The target is a bacterial Ig-like domain-containing protein from Veronia, with this sequence: MKKFVTTAAMILASTFAFSASALDMKVIPNSGSAWVEVHNNGVPVAGATVTVDGNSYTTPESGLLFVRISDDEDDRYVFTAEDMAGNKVSKTRLVYKD

We start from an 80-residue minibinder: SLELPVAVFVEVALKRGKTPEDVLKDKALRNEAIDFMYDYFKKEGPGFPPTKRDLNDLIRNEGDEILEAASRLFAAELAQ

Modelled complex:
């Protein structure tokens, strides 16, 4: 696995209570899909659950997921990330099918 | 943010004796970065991994942000 990504995940120290309040998510729509990155205080979060369009995905060590939206129409989708401590963040993005 | 593409740009640049700017602008280096990420998501991803076109679109759309962060990390790696 990548040294930088593995090292960053190990340094995350996500057990800190203060770090739990800094959960955030970046959502980048891409032609019927989206890139989703989950981080806490700027550090990638592995093992977070991302929910969108009724499906759930677990972030890998990089904190970065690629999610395909199965619906055929352009629409607004709510992305929710939840870490193991139960902290949540949600963002809504328009996803185009082109 | 986007730490995986940033790390991959730096690794390709170091491996090839080039810069992160070269990785963004040189098709062969950019494809090497895409191939690394493609393999990563085939091993790690749920269900339907991104295509190489999806990865190219990410680099195209987020390239300035990736380059800025990769250049900082690259400089730090060279300084030891």
């Amino acid at each position: 696995m990548k040294k930088f990504v593995t090292t960053a995940a190990m340094i995350l120290a996500s057990t800190f209570a203060f770090s739990a309040s800094a959960l955030d998510m970046k959502v980048i729509p891409n032609s019927g899909s989206a890139w989703v990155e989950v981080h806490n205080n700027g550090v990638p979060v592995a093992g977070a659950t991302v929910t969108v369009d009724g499906n759930s995905y677990t972030t890998p060590e990089s904190g970065l997921l690629f999610v395909r939206i199965s619906d055929d129409e352009d629409d607004r989708y709510v992305f929710t990330a939840e870490d193991m401590a139960g902290n949540k963040v949600s963002k809504t993005r328009l996803v185009y099918k082109d | 943010s986007l730490e995986l593409p940033v790390a991959v740009f730096v690794e390709v640049a170091l491996k090839r004796g080039k810069t992160p700017e070269d990785v963004l602008k040189d098709k062969a280096l950019r494809n090497e970065a895409i191939d690394f990420m493609y393999d990563y998501f085939k091993k790690e991803g749920p269900g339907f991994p991104p295509t190489k076109r999806d990865l190219n679109d990410l680099i195209r759309n987020e390239g300035d942000e990736i380059l800025e962060a990769a250049s900082r990390l690259f400089a730090a790696e060279l300084a030891q």

The site centres on the target's strands, where Ile28, Trp35, Leu64 and Phe66 offer nonpolar surface among the polar Lys26, Asn30, Glu37 and Arg68. A target loop carrying Pro60, Glu61 and Ser62 also takes part, as does a helical stretch that includes Phe4 and Leu12.

Every complex here is modelled, so contacts and binding outcomes alike are predictions, not measurements. We compare each candidate with the baseline, the best design so far, and carry its substitutions forward only if it does better.

## Candidate 1: position 62

We begin in the binder's fourth helix, changing glutamate 62 to glycine. The glutamate forms a salt bridge with target Lys26 and rests against target Ile28. Per the model, this substitution probably impairs recognition of the target. No reliable arrangement of the complex emerges, so we have no new contacts to inspect. Glycine's flexibility may weaken the helix.

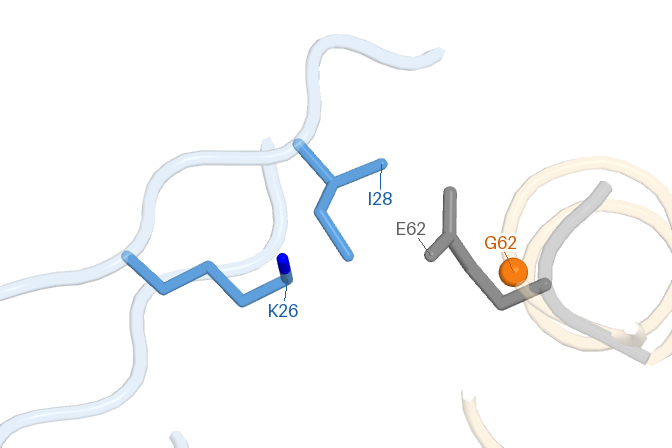
Glutamate 62 to glycine, with the old side chain in gray, the new residue in orange, and target Lys26 and Ile28 in blue. Each close-up shows one of several predicted models, with close polar atoms joined by dashes; only those that persist from model to model count as bonds in the text.

## Candidate 2: position 41

In the third helix, we change phenylalanine 41 to leucine. The ring lies against target Trp35 and Leu64. According to the structural model, this decreases binding. Leucine reaches both partners, but the binder shifts, losing hydrogen bonds from its Tyr40 to target Ser62 and from its Asp54 to target Asn30. In this setting, the smaller side chain may seat the binder less well.

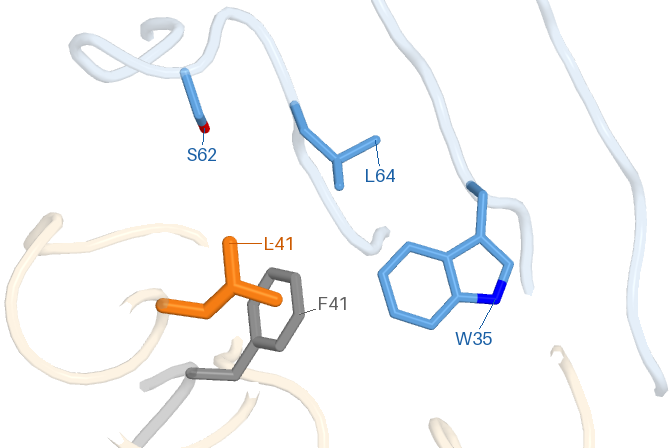
Phenylalanine 41 to leucine, with target Trp35, Ser62 and Leu64.

## Candidate 3: position 50

Next is proline 50 to phenylalanine, in a binder loop that meets target Trp35 and Phe66. In summary, the prediction is a large setback. The model cannot place this binder with confidence. Proline's compact, rigid ring probably shapes the loop to fit those aromatics in a way that a bulky phenylalanine cannot.

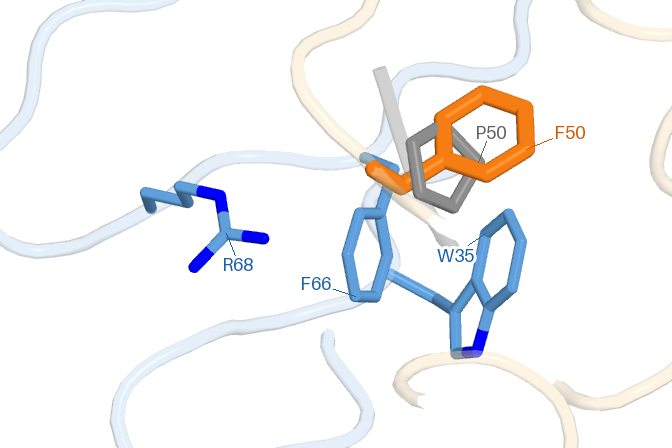
Proline 50 to phenylalanine, with target Trp35, Phe66 and Arg68.

## Candidate 4: position 2

Now take leucine 2 to phenylalanine. The leucine touches target Ile28, and its backbone hydrogen-bonds to target Glu37. The bottom line is poorer predicted binding. The ring spreads across target Lys26, Ile28, Glu37 and Leu64, but that backbone bond disappears, as does one from binder Phe48 to target Arg68. Accommodating the ring may pull the backbone out of position.

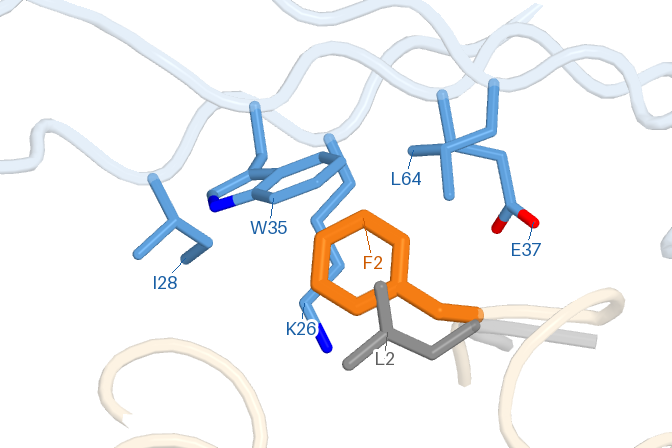
Leucine 2 to phenylalanine, with target Lys26, Ile28, Trp35, Glu37 and Leu64.

## Candidate 5: position 58

We change leucine 58 to methionine, where the fourth helix meets target Trp35. This is predicted to yield a looser binder. Methionine still reaches the tryptophan, but binder Glu62 loses its salt bridge to target Lys26. A flexible, unbranched chain may fill this space less snugly than leucine does.

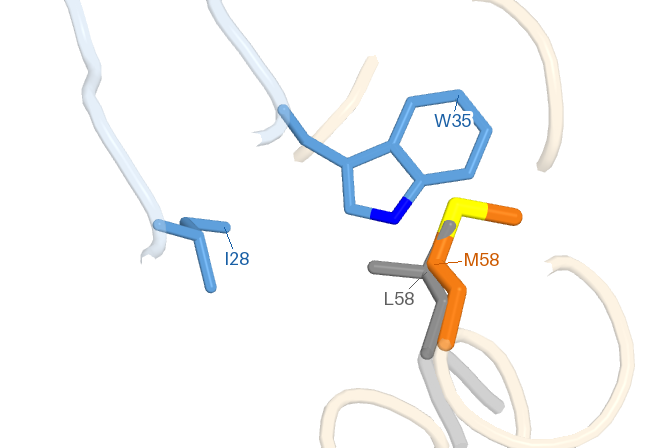
Leucine 58 to methionine, with target Ile28 and Trp35.

## Candidate 6: position 61

One turn along, we change asparagine 61 to leucine. The asparagine has no consistent partner on the target. Per the model, the substitution probably enhances recognition, and it enters the baseline. Leucine settles against target Asn30, the binder shifts, and the hydrogen bond to that residue passes from binder Asp54 to Asp57. Both the added contact and leucine's stronger preference for helices could contribute.

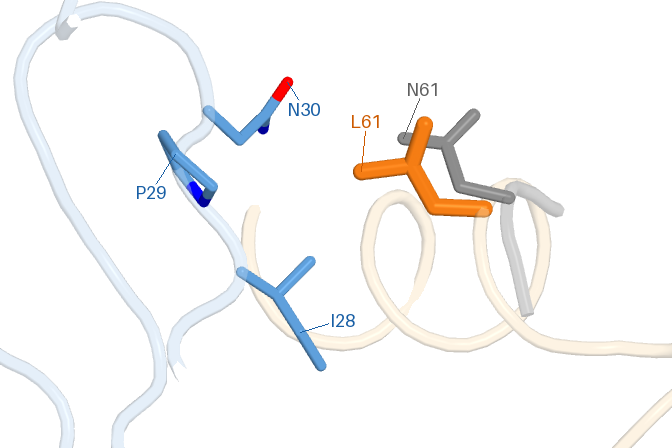
Asparagine 61 to leucine, with target Ile28, Pro29 and Asn30.

## Candidate 7: position 41

On this new baseline we revisit phenylalanine 41 to leucine, with the ring still against target Trp35 and Leu64. According to the structural model, binding is essentially unaffected, so phenylalanine stays. Leucine keeps only the tryptophan contact. Binder Tyr40 loses its hydrogen bonds to target Ser62, while binder Glu44 gains one to the backbone of target Glu61. These changes may offset each other, suggesting that the substitution's cost depends on its surroundings.

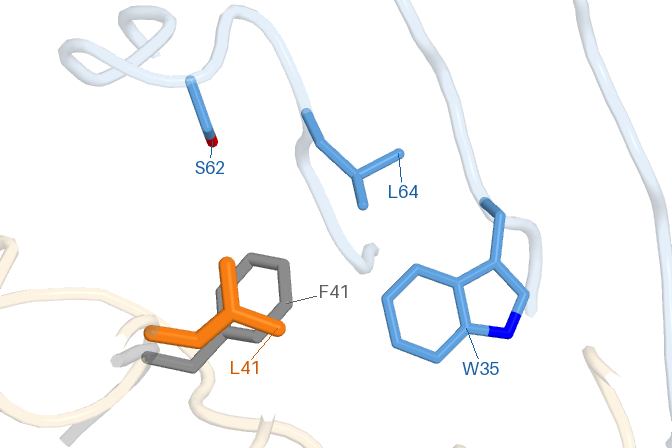
Phenylalanine 41 to leucine, with target Trp35, Ser62 and Leu64, and the old binder overlaid on the new pose.

## Candidate 8: position 44

Here we change glutamate 44 to glycine, removing a third-helix side chain that only grazes target Pro60. In summary, we get a neutral prediction and keep the baseline. Glycine makes no lasting contact, while binder Phe48 gains packing and a backbone hydrogen bond with target Phe66. The glutamate probably contributes little in this baseline.

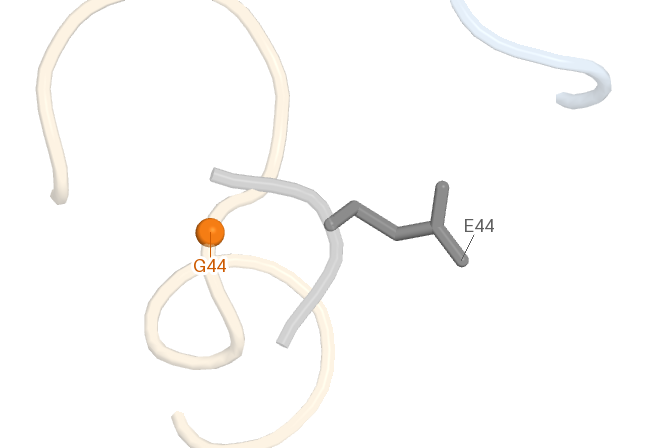
Glutamate 44 to glycine, with the old binder overlaid on the new pose and no target residue near enough to draw.

## Candidate 9: position 44

Changing glutamate 44 to lysine reverses the charge at that same glancing contact with target Pro60. The bottom line is that predicted binding hardly changes, and glutamate stays. Lysine brushes target Glu61 without forming a salt bridge. Opposite charges may offer little when they meet so loosely.

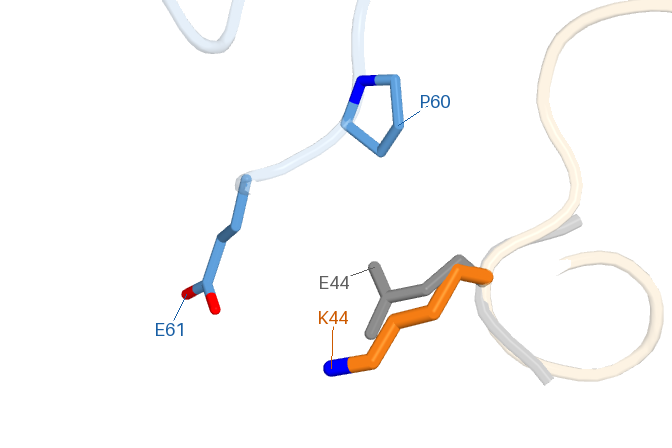
Glutamate 44 to lysine, with target Pro60 and Glu61.

## Candidate 10: position 58

Now consider leucine 58 to phenylalanine, at the contact with target Trp35. Applied to this baseline, it yields a far looser binder in the model. The ring still meets the tryptophan, while binder Leu4 loses touch with target Leu64 and binder Glu3 reaches target Leu12. Those contacts hardly explain so large a drop. Alongside methionine, the result suggests that leucine's shape matters beyond its hydrophobicity.

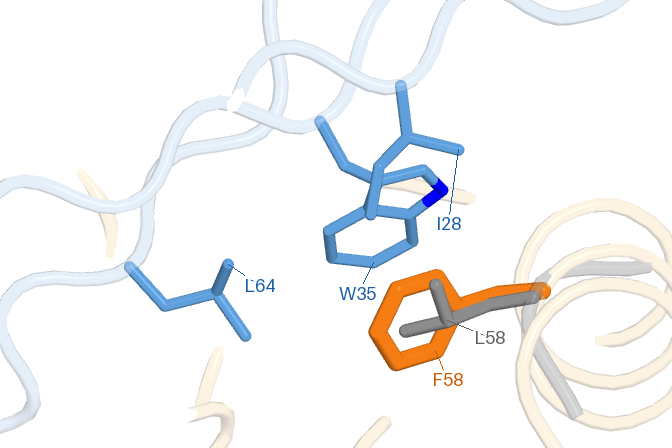
Leucine 58 to phenylalanine, with target Ile28, Trp35 and Leu64, and the old binder overlaid on the new pose.

## Candidate 11: position 3

In the first helix, we change glutamate 3 to alanine. This residue touches target Pro44 and hydrogen-bonds through its backbone to target Glu37. Per the model, alanine probably enhances recognition, so we carry it forward. Both contacts survive, and binder Phe48 gains a backbone bond with target Phe66. Alanine may help by removing a negative charge near the target's acidic Glu37.

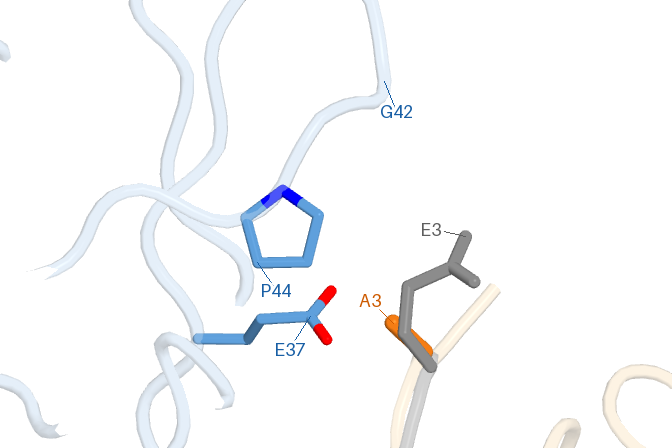
Glutamate 3 to alanine, with target Glu37, Gly42 and Pro44.

## Candidate 12: position 46

Next comes proline 46 to lysine, at a loop position now resting against target Pro60 and Leu65. According to the structural model, this increases binding, and lysine joins the baseline. It retains only the Pro60 contact and forms no salt bridge, so the contacts do not explain the gain. Perhaps the loop settles more comfortably without proline's constraint.

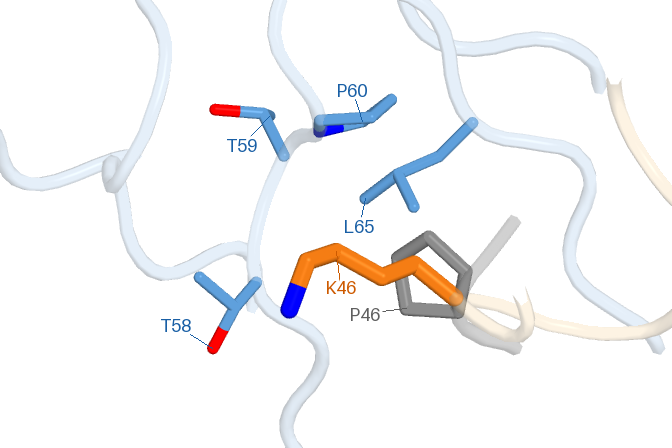
Proline 46 to lysine, with target Thr58, Thr59, Pro60 and Leu65, and the old binder overlaid on the new pose.

## Candidate 13: positions 58 and 77

This candidate combines leucine 58 to threonine with glutamate 77 to methionine. The leucine lies against target Trp35, while the glutamate just skims target Ile11. In summary, the pair is a major predicted setback. No dependable bound arrangement emerges. Placing a small, polar threonine beside the tryptophan is a plausible cause, given the earlier sensitivity there, but we cannot separate the two substitutions.

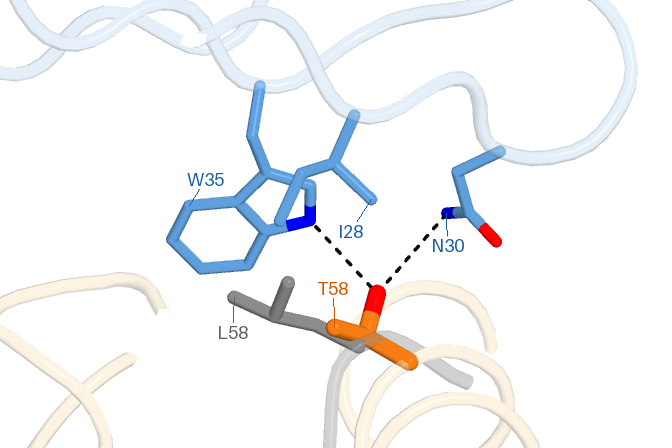
Leucine 58 to threonine, with target Ile28, Asn30 and Trp35.

## Candidate 14: positions 41 and 55

We pair phenylalanine 41 to leucine with leucine 55 to isoleucine. Both original residues touch target Trp35, and the phenylalanine also reaches target Leu64. The bottom line is improved predicted binding, and both enter the baseline.

Each new side chain meets the tryptophan. Binder Tyr40 leaves target Ser62 and reaches target Val5, while binder Glu44 hydrogen-bonds to the backbone of target Glu61 and Ser62. Repacking around the tryptophan may allow this exchange, though neither substitution is tested alone on the same baseline, so the credit belongs to the pair.

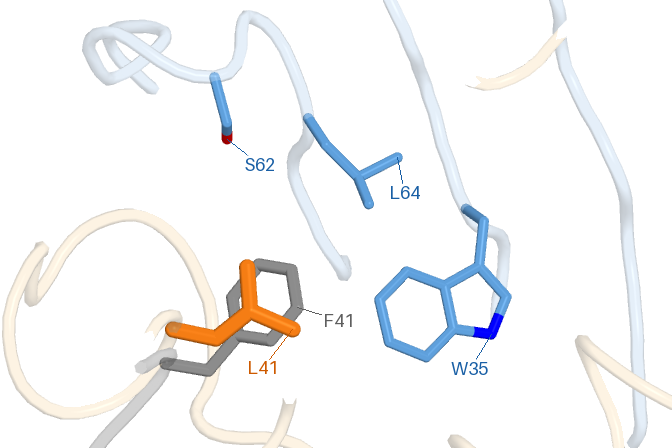
Phenylalanine 41 to leucine, with target Trp35, Ser62 and Leu64.

## Candidate 15: positions 2 and 54

Here we combine leucine 2 to methionine with aspartate 54 to glycine. The leucine contacts target Ile28 and Glu37, and the aspartate contacts target Phe66. Together, the substitutions are expected to yield a much looser binder. Its placement on the target is uncertain. Glycine may destabilize the fourth helix, methionine may fit poorly, or both.

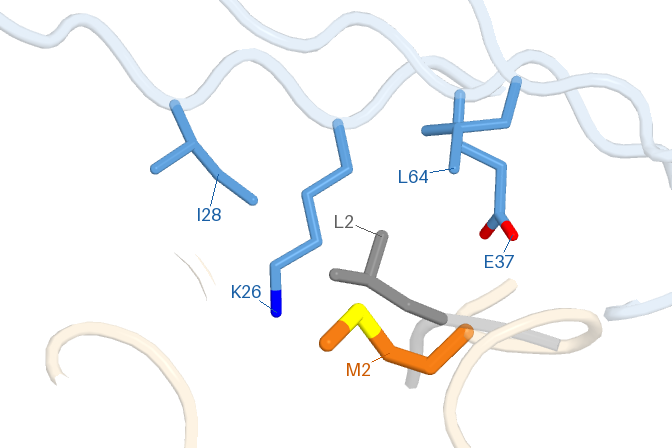
Leucine 2 to methionine, with target Lys26, Ile28, Glu37 and Leu64, and the variant overlaid on the earlier design's pose.

## Candidate 16: position 62

We change glutamate 62 to serine, again replacing the partner of target Lys26 and Ile28. Per the model, this probably leaves recognition intact, and the baseline stands. Serine loses the salt bridge and only brushes the isoleucine. The bridge therefore seems dispensable here, and glycine's earlier cost may reflect helix flexibility or the different baseline.

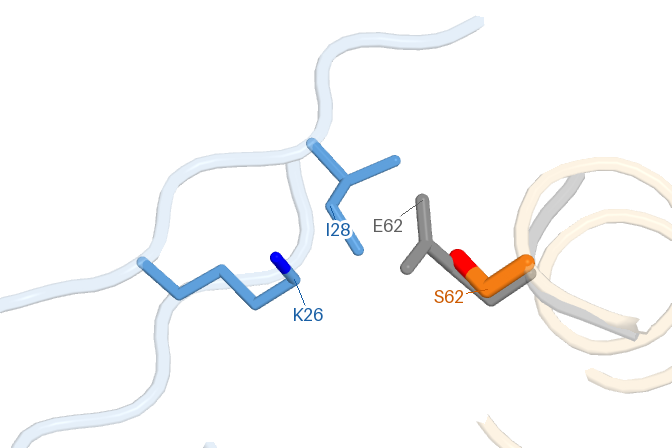
Glutamate 62 to serine, with target Lys26 and Ile28.

## Candidate 17: position 48

Now we change phenylalanine 48 to glutamine. This loop residue lies against target Phe66 and Arg68, with a backbone-to-backbone hydrogen bond to the former. According to the structural model, binding is about the same, so phenylalanine stays. Glutamine preserves that bond and the arginine contact, trades Phe66 packing for target Tyr57, and hydrogen-bonds to the arginine's backbone. These new interactions may compensate for the missing ring.

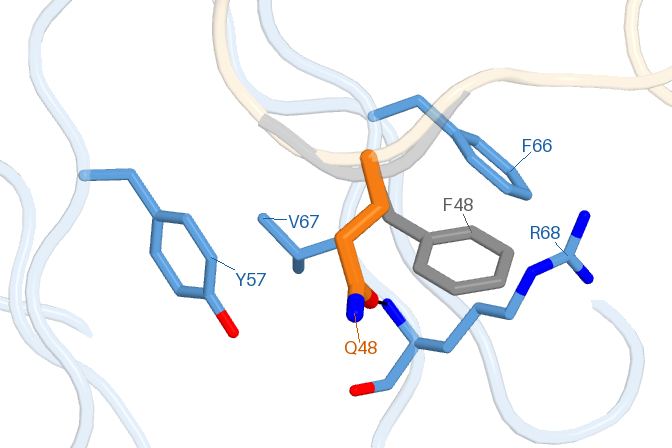
Phenylalanine 48 to glutamine, with target Tyr57, Phe66, Val67 and Arg68.

## Candidate 18: position 4

Take leucine 4 to proline, where the first helix meets target Ser62 and Leu64. In summary, the model predicts a setback. Proline keeps both partners, but binder Ala3 loses target Pro44, and binder Glu44 loses its bond to the backbone of target Glu61. Proline's constrained backbone may distort the start of the helix.

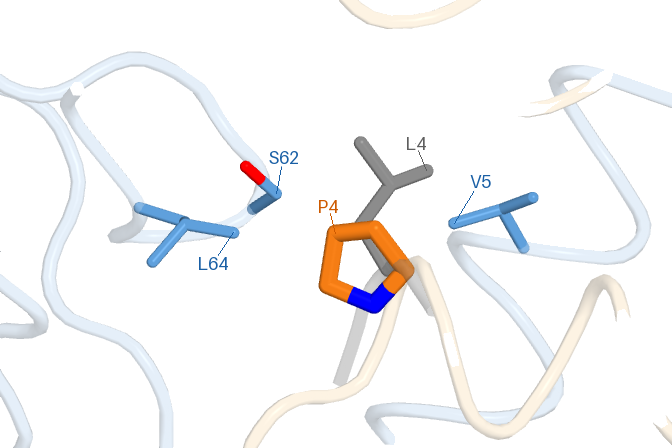
Leucine 4 to proline, with target Val5, Ser62 and Leu64.

## Candidate 19: position 11

Farther along that helix, we change glutamate 11 to glutamine, at a contact with target Phe4. The bottom line is essentially unchanged predicted binding, so we keep glutamate. Glutamine rests against the same ring, suggesting that this contact does not depend on charge.

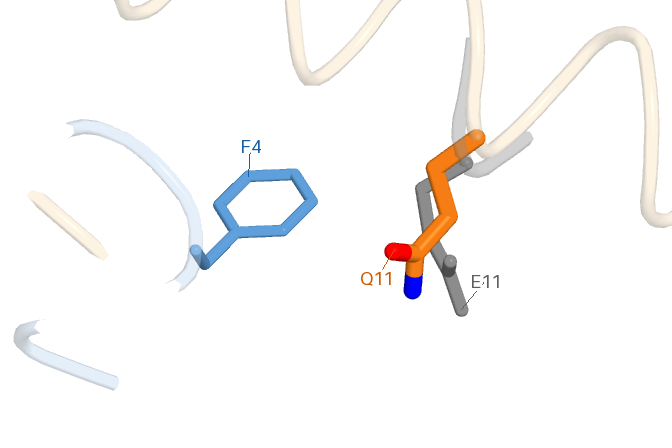
Glutamate 11 to glutamine, with target Phe4.

## The overall best design

The best design in the series has this sequence: SLALPVAVFVEVALKRGKTPEDVLKDKALRNEAIDFMYDYLKKEGKGFPPTKRDINDLIRLEGDEILEAASRLFAAELAQ

It carries glutamate 3 to alanine, phenylalanine 41 to leucine, proline 46 to lysine, leucine 55 to isoleucine and asparagine 61 to leucine. Its predicted binding is far better than the starting design's, and its interface is modelled with confidence.

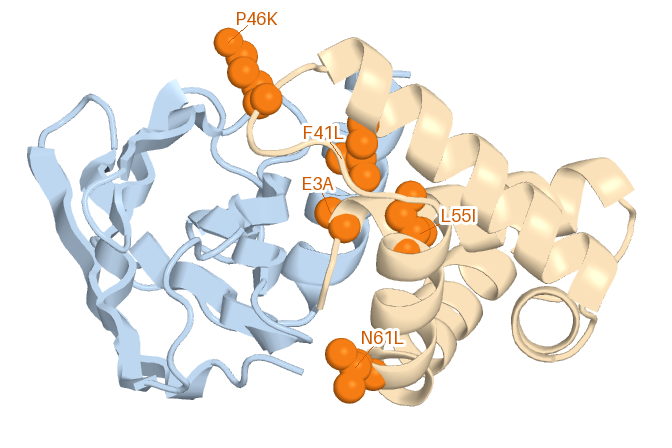
The whole final complex, with the target in pale blue, the binder in pale orange, and side chains that differ from the start as orange spheres.

So what does this target want? The predictions favor compact nonpolar side chains around target Trp35, supplied by binder Leu41, Pro50, Ile55 and Leu58, with Leu41 and Ile55 supported only as a pair. They also favor leucine at binder position 2 against target Ile28, at 4 against target Leu64, and at 61 against target Asn30. Small, uncharged alanine is preferred to glutamate at binder position 3, and lysine to proline at 46.

There appears to be more freedom at binder positions 11 and 48, which accept glutamine, and at 62, which accepts serine. Binder position 44 is tolerant too, though tested only before it hydrogen-bonds to the target loop in the baseline.

In the binder, the predictions argue against phenylalanine at 2, 50 or 58, methionine at 58, proline at 4 and glycine at 62. Above all, they favor a close fit around the target's tryptophan over extra hydrophobic bulk.